# Reading the interface of a nanobody against EspC

The starting design was a 120-residue nanobody set against a largely helical surface of EspC, an excreted virulence factor of the type VII (ESX) secretion system of Actinomycetes.

Target sequence, possibly one domain of the protein: MDPALDALRDRLAEIVASPPDNTDELVDTLSGLAKLSNQWSEAIQALRAPTRRLVGPAAAASVSVAARRAEESFIELEITLGDALAAQPRAIRQS

Starting nanobody: QVQLVESGGALVQPGGSLRLSCAASGRTSSINSTRWYRQAPGKEREWVAYITRKNGSTLYEDSVKGRFTISRDDARNTVYLQMNSLKPEDTAVYYCAALERDGDDVSLYWGQGTQVTVSS

Computed backbone of the complex, before any changes:
């Protein structure tokens, strides 16, 4: 049992149970989720070559699809993060 | 710090084309992504297009998909928005914005905006 994976699961469950209710909390949560989603996408992408070598090209193609969908999730989270940053009371343009 | 300067906004007729530029200077190596927003009079600012620095992946808001293209020239630290088949509802001030990530800290830097007017 991996304690780091358990801690990650607990953190994700906290977001579900008590979602952010202001823009500062939302920015913090989105920043973490976008960073995690990018790392998740990169981890899956790193599996392509060993999957092709050890299992075969069809399995590697499935890994490629998974990596692409993880990247799409990251992109949407990052767009949402930018929108949340723009919505904060102290817009960067004014400072 | 990152500085952004937009250019290319103009008055054009419906069906016309424009290319906007967003030139970045300063600590450009820490930019994760660049996006275009627009704000029409009396409306809230809305996201239009996105490009990630990592691998150049793009995404577009549905109403501009197939008409607008975001691209970048890394040598010039410049991101472009090619706008084709322009419509009156595309009239807005267009802003580029760059998301900088430094560890856990994120910042969004904005340009000054450039006016696009589509009118017959």
């Amino acid at each position: 049992m991996d304690p780091a994976l358990d801690a990650l699961r607990d953190r994700l469950a906290e977001i579900v149970a008590s979602p952010p209710d202001n823009t500062d909390e939302l920015v913090d949560t989105l920043s973490g989720l976008a960073k995690l989603s990018n790392q998740w996408s990169e981890a899956i992408q790193a599996l392509r070559a060993p999957t092709r070598r050890l299992v075969g090209p069809a399995a590697a193609a499935s890994v490629s699809v998974a990596a692409r969908r993880a990247e799409e999730s990251f992109i949407e989270l990052e767009i949402t993060l930018g929108d949340a940053l723009a919505a904060q009371p102290r817009a960067i343009r004014q400072s | 710090q990152v500085q952004l300067v937009e250019s290319g906004g103009a008055l054009v007729q419906p069906g016309g084309s424009l290319r906007l530029s967003c030139a970045a200077s300063g600590r450009t190596s820490s930019i994760n992504s660049t996006r275009w927003y627009r704000q029409a009079p009396g409306k809230e600012r809305e996201w239009v297009a996105y490009i990630t620095r990592k691998n150049g992946s793009t995404l577009y808001e549905d109403s501009v998909k197939g008409r607008f293209t975001i691209s970048r020239d890394d040598a010039r630290n410049t991101v472009y928005l090619q706008m084709n088949s322009l419509k009156p509802e595309d009239t807005a001030v267009y802003y580029c914005a760059a998301l900088e990530r430094d560890g856990d800290d994120v910042s969004l830097y904005w340009g000054q905006g450039t006016q696009v007017t589509v009118s017959s």

All structures and outcomes here were computed, and none was measured in an experiment. Residues are numbered sequentially along each chain, without an antibody numbering scheme.

At the centre, the binder's N32, S33 and Y50 hydrogen-bonded to target E78. From CDR2, N55 and S57 hydrogen-bonded to target E71, and K54 formed a salt bridge with target E42. From CDR3, R101 and D104 reached target S31 and K35, while L99, V106 and L108 covered a patch around target L81, G82 and L85. The framework also took part, through Y37, W47 and W110. This design was the first baseline, meaning the best design so far, from which a trial was made and against which it was judged.

## Trial 1: S57D/L108F

The S57D/L108F variant made a weaker predicted interaction than the baseline and was dropped. Binder S57 had hydrogen-bonded to target E71, and binder L108 had rested against target G82 and L85. The variant could not be placed reliably, so its contacts were unknown. Aspartate may have repelled the glutamate, or phenylalanine may have crowded the helix.

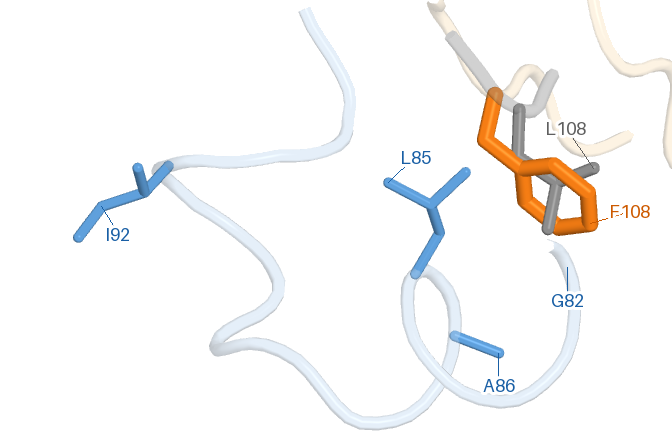
Binder replacement L108F is shown near target G82, L85, A86 and I92, with the old side chain gray, the new one orange and target residues blue. Only one of the repeated predictions is pictured each time, with dashes for its possible hydrogen bonds; the text follows the consensus of the predictions, so the two can differ.

## Trial 2: S30N

S30N had no appreciable effect on predicted binding, so the baseline stood. Neither serine nor asparagine held a lasting contact with the target from this CDR1 position, which probably explains why exchanging one small polar side chain for another mattered so little.

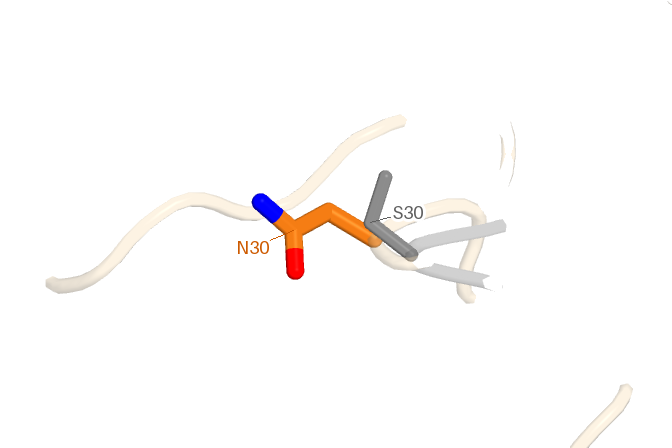
Binder replacement S30N is shown, with no target residue near enough to draw.

## Trial 3: S57A/R101F

According to the model, S57A/R101F probably lowered affinity, and it was not kept. Lacking a hydroxyl, binder A57 lost the hydrogen bond to target E71. Binder F101 exchanged arginine's hydrogen bonds to target S31 for packing against target K35 and L81. That lysine also lost its salt bridge with binder D104 and gained a hydrogen bond to the backbone of binder G103. The new contacts apparently did not repay the losses.

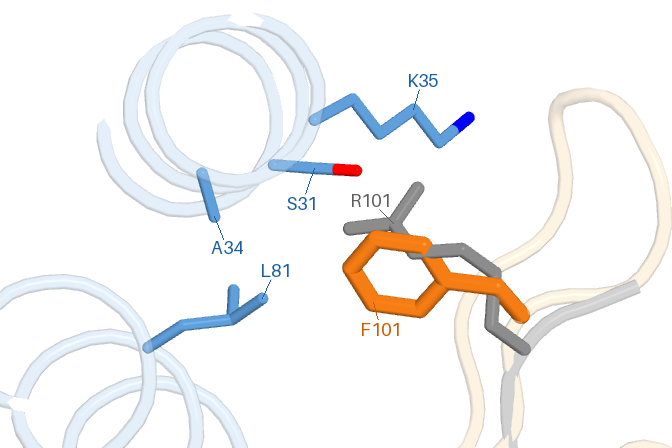
Binder replacement R101F is shown with target S31, A34, K35 and L81.

## Trial 4: G103R/D104Q

With G103R/D104Q, predicted affinity went down, and the baseline stayed. Binder D104's salt bridge with target K35 gave way to a neutral glutamine that only brushed target S31, while binder R103 found no stable partner. Binder N32 also lost its hydrogen bond to target E78. Making the loop more positive beside a lysine may have hurt, as may removing a flexible glycine.

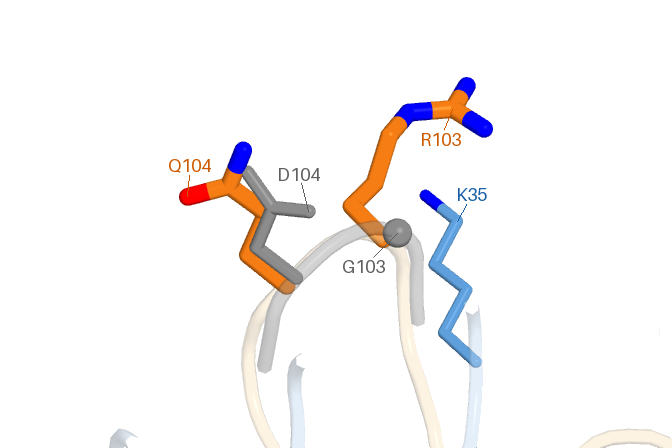
Binder replacements G103R/D104Q are shown with target K35.

## Trial 5: S57L/R101D

S57L/R101D left the modelled binder less sticky toward EspC and was set aside. It replaced the side chains that had hydrogen-bonded to target E71 and S31. Leucine cannot stand in for a hydroxyl, and aspartate is much shorter than arginine and opposite in charge. No dependable arrangement of the complex emerged, however, so the cause remained uncertain.

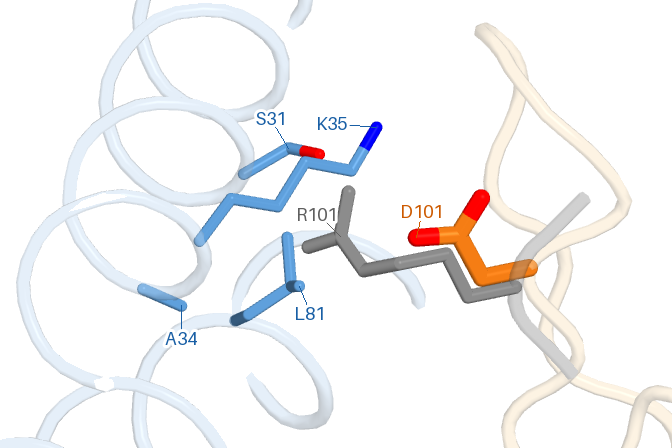
Binder replacement R101D is shown with target S31, A34, K35 and L81.

## Trial 6: S30N/K54S

The predicted interaction of S30N/K54S lost strength against the baseline, which was retained. Binder K54 had hydrogen-bonded to target N38 and formed a salt bridge with target E42, whereas the short serine reached neither. New contacts from binder R35 to target E78 and binder S107 to target R93 did not compensate. Because S30N alone had been neutral, losing the lysine was the likely cause.

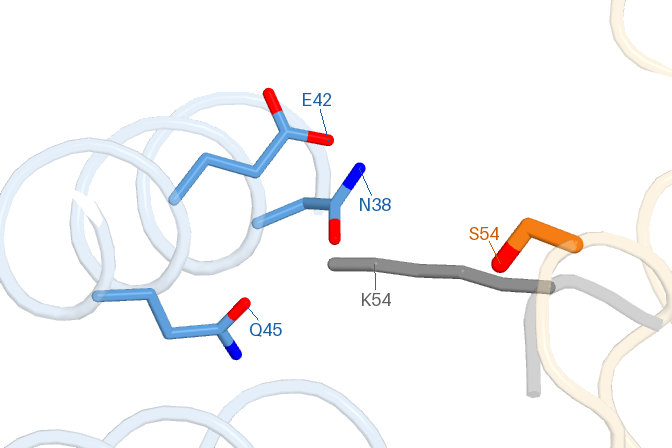
Binder replacement K54S is shown with target N38, E42 and Q45.

## Trial 7: L59V/R101A

L59V/R101A was computed to be neither favorable nor unfavorable and was not adopted. Binder L59 had lain against target I75, E76 and I79, of which valine kept only I79. Binder A101 gave up the hydrogen bonds to target S31, and binder N32 lost its bond to target E78. The contacts alone did not explain this tolerance; perhaps those lost had contributed little.

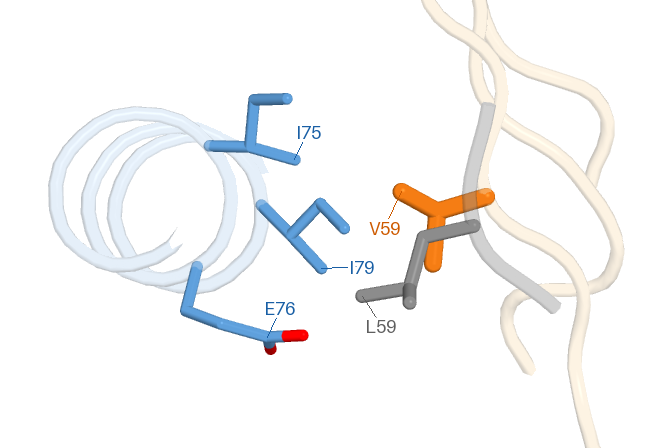
Binder replacement L59V is shown with target I75, E76 and I79.

## Trial 8: S107N/L108Y

The model indicated that S107N/L108Y probably lowered affinity a great deal, and it was discarded. Binder S107 had only grazed target L85, while binder L108 had fitted against target G82 and L85. The new contacts could not be read with confidence. As in trial 1, an aromatic ring may have been too bulky at binder position 108, though neither trial tested it alone.

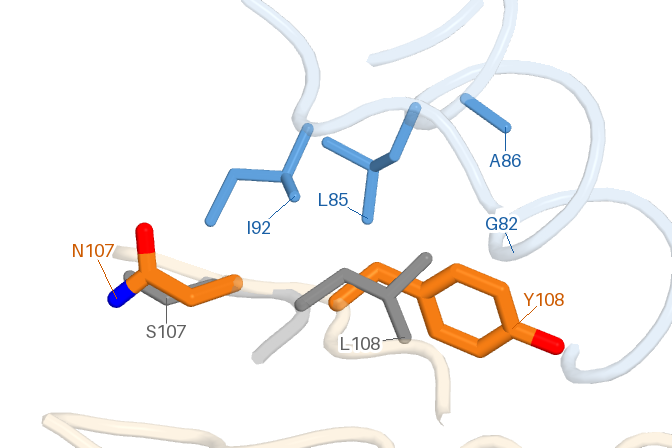
Binder replacements S107N/L108Y are shown with target G82, L85, A86 and I92.

## Trial 9: Y50M/L99K

Predicted affinity fell sharply with Y50M/L99K, so the baseline remained. Binder Y50 had covered target I75, E78 and I79 while hydrogen-bonding to E78, and binder L99 had touched target E78 and L81. Methionine offers neither ring nor hydroxyl, and lysine would bring a charge to a partly nonpolar site. Either could have disturbed the centre of the interface, but there was no trustworthy pose to check.

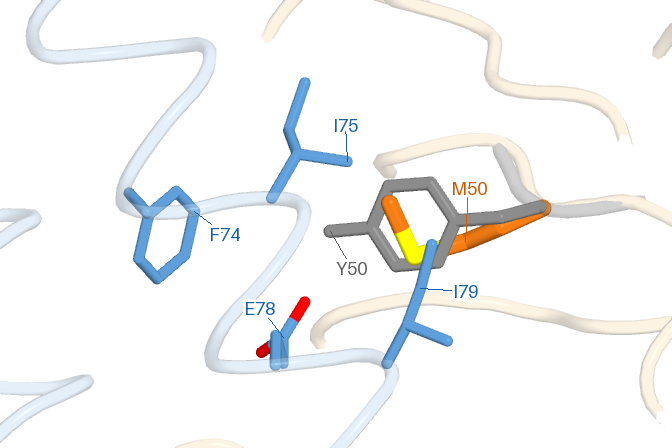
Binder replacement Y50M, laid onto the earlier design's pose, is shown with target F74, I75, E78 and I79.

## Trial 10: R101H/D104W

R101H/D104W was expected to make the binder stick less well and was not carried forward. It removed the arginine bonded to target S31 and the aspartate paired with target K35. The variant's position on the target was uncertain, so a poor fit of two rings in this loop was only one possible explanation.

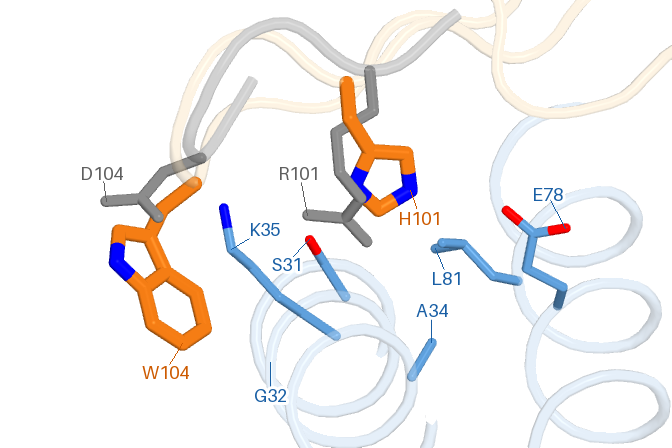
Binder replacements R101H/D104W are shown with target S31, G32, A34, K35, E78 and L81.

## Trial 11: T52R/R101Y

The predicted interaction of T52R/R101Y gained strength, and this variant became the baseline. Binder T52 had made no lasting contact, but the longer arginine formed a salt bridge with target E71, hydrogen-bonded to target N38 and lay against target F74. Binder Y101 left target S31 to pack against target K35, E78 and L81, adding a hydrogen bond to E78 that phenylalanine had lacked in trial 3.

Nearby, binder R35 gained a salt bridge with target E78, and binder K54 lost its bond to target N38. Target K35 again traded binder D104 for the backbone of binder G103. Both replacements plausibly helped, but their shares could not be separated.

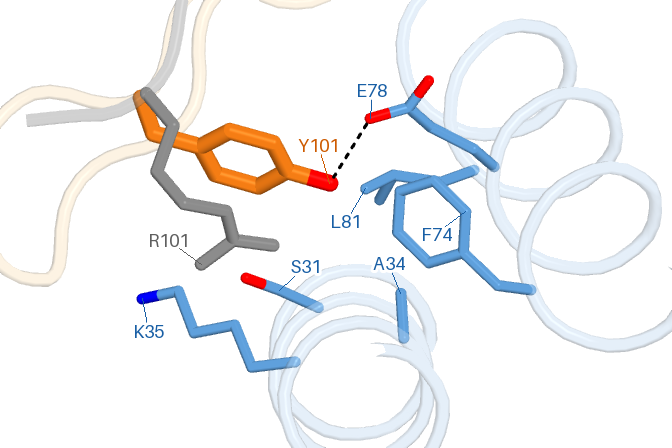
Binder replacement R101Y is shown with target S31, A34, K35, F74, E78 and L81.

## Trial 12: R35Y

R35Y was favorable for predicted binding and joined the baseline. Binder R35 had made a salt bridge with target E78 and a hydrogen bond to its backbone. Tyrosine kept the backbone bond and packed against target E78, I79 and G82. Glycine leaves room on a helix surface, and covering that space with a ring seems to have been worth more than the charge pair.

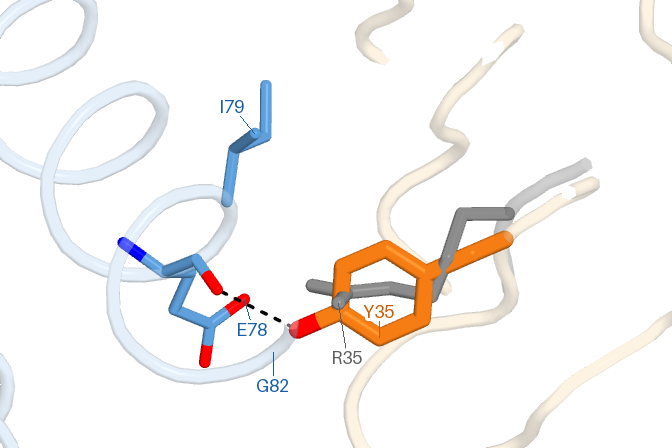
Binder replacement R35Y is shown with target E78, I79 and G82.

## Trial 13: Y35D

Per the model, Y35D probably reduced affinity, so tyrosine stayed. Aspartate only skimmed target I79, losing the ring's packing and the backbone bond to target E78. Other contacts shifted: binder Y37 lost its bond to the backbone of target D83, while binder D104 regained target K35. Aspartate was probably too short, and its charge poorly matched to this acidic surface.

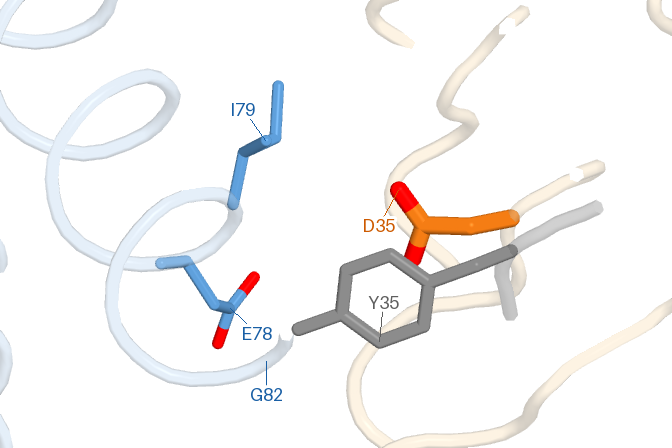
Binder replacement Y35D is shown with target E78, I79 and G82.

## Trial 14: Y35K/Y101P

Y35K/Y101P sent predicted affinity far down and was rejected. Binder K35 made only glancing contact with target E78, I79 and G82, and binder P101 kept none of tyrosine's contacts. Binder Y37 again lost its bond to the backbone of target D83. Removing both rings from around target E78 probably explains the size of the loss, and proline may also have distorted CDR3.

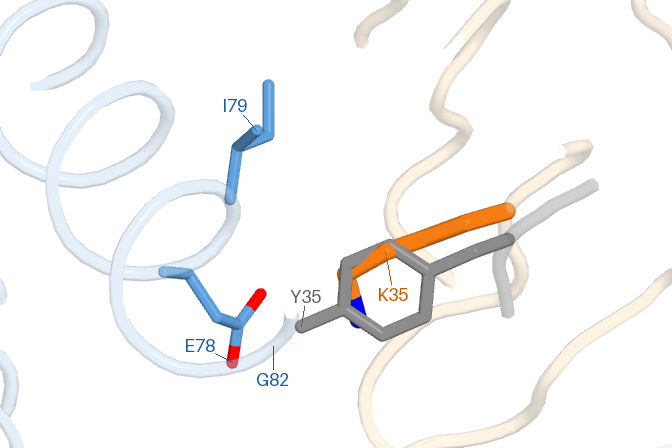
Binder replacement Y35K is shown with target E78, I79 and G82.

## Trial 15: S57N/V106L

S57N/V106L made the binder less sticky in the prediction, and the baseline held. Binder N57 preserved the hydrogen bond to target E71, and binder L106 touched target S31 and L81 as well as L85. However, binder L99 and Y101 lost their packing against target L81, and binder L108 came away from target G82. The larger leucine may have gained contacts at its neighbours' expense, though asparagine could also have contributed.

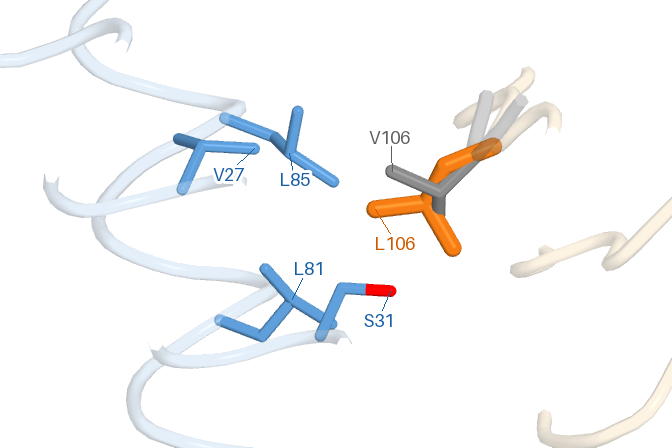
Binder replacement V106L is shown with target V27, S31, L81 and L85.

## Trial 16: N32S/L59R

The N32S/L59R variant made a stronger predicted interaction and replaced the baseline. Binder S32 hydrogen-bonded to target E78, as asparagine had. Binder R59 kept leucine's packing against target I75 and I79 and added a salt bridge with target E76. Arginine's nonpolar stem and charged tip suit such a mixed site, making it the likelier contributor, although it was not tested alone.

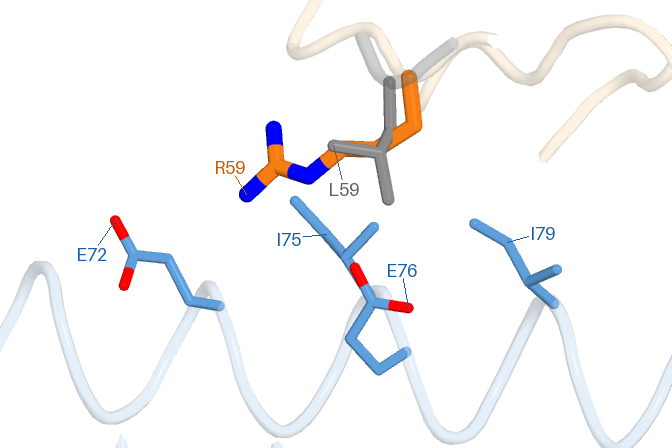
Binder replacement L59R is shown with target E72, I75, E76 and I79.

## Trial 17: V106A

V106A had essentially no effect on computed binding, and valine was retained. Binder V106 had touched target S31 and L85, whereas alanine touched target L81, and binder D104 recovered its salt bridge with target K35. The loop seems to have accommodated the smaller side chain, with gains roughly balancing losses.

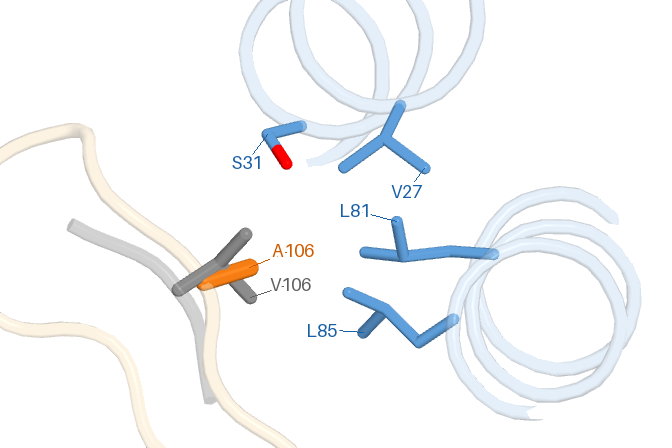
Binder replacement V106A is shown with target V27, S31, L81 and L85.

## Trial 18: S32N/R52S

The model suggested that S32N/R52S probably lowered affinity, and it was not kept. Binder S52 lost all of arginine's contacts with target N38, E71 and F74, and binder N32 did not hold target E78. Binder S57 also lost its bond to target E71, although binder K54 regained target N38. Since asparagine had served in earlier baselines, losing R52 was the more plausible cause.

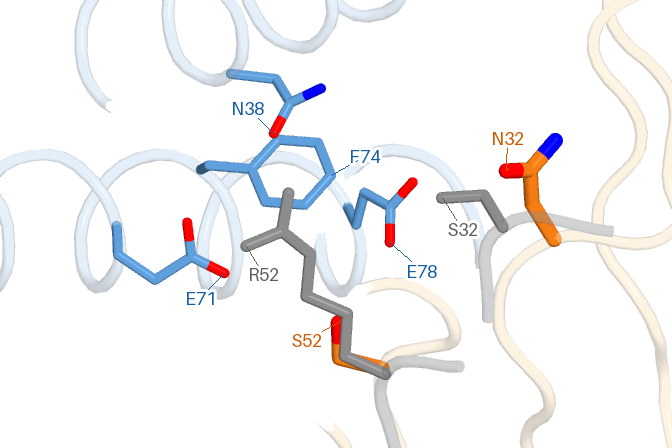
Binder replacements S32N/R52S are shown with target N38, E71, F74 and E78.

## The final design

The best design came from trial 16 and carried N32S/R35Y/T52R/L59R/R101Y. Its predicted binding was far better than that of the start, and its interface was modelled with confidence.

Final nanobody: QVQLVESGGALVQPGGSLRLSCAASGRTSSISSTYWYRQAPGKEREWVAYIRRKNGSTRYEDSVKGRFTISRDDARNTVYLQMNSLKPEDTAVYYCAALEYDGDDVSLYWGQGTQVTVSS

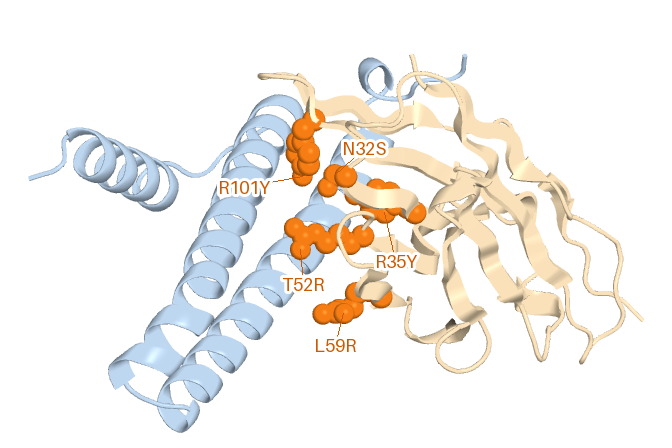
The whole final complex is shown with the target pale blue, the binder pale orange and the side chains that differ from the start as orange spheres.

## What EspC wants from a binder

The predictions favor surrounding target E78 with side chains that both pack and donate hydrogen bonds: tyrosines at binder positions 35, 50 and 101, supported by small polar residues at 32 and 33. The evidence is cleanest for binder Y35, which outperformed arginine and aspartate in single replacements.

For the target's E71, E42 and E76, the predictions favor long, positive side chains at binder positions 52, 54 and 59, respectively. Serine is the safest choice at binder position 57, since every pair that changed it fared worse. The target patch around L81, G82 and L85 appears to suit leucines at binder positions 99 and 108, with valine or alanine at 106. Framework Y37, W47 and W110 complete the interface but were never varied.

The predictions argue against shortening the binder's charged CDR2 side chains, putting an acid at position 35 or stripping away the central tyrosines. More tentatively, because the evidence came from paired replacements, they also disfavor aromatic rings at binder position 108, leucine at 106, lysine at 99 and proline at 101.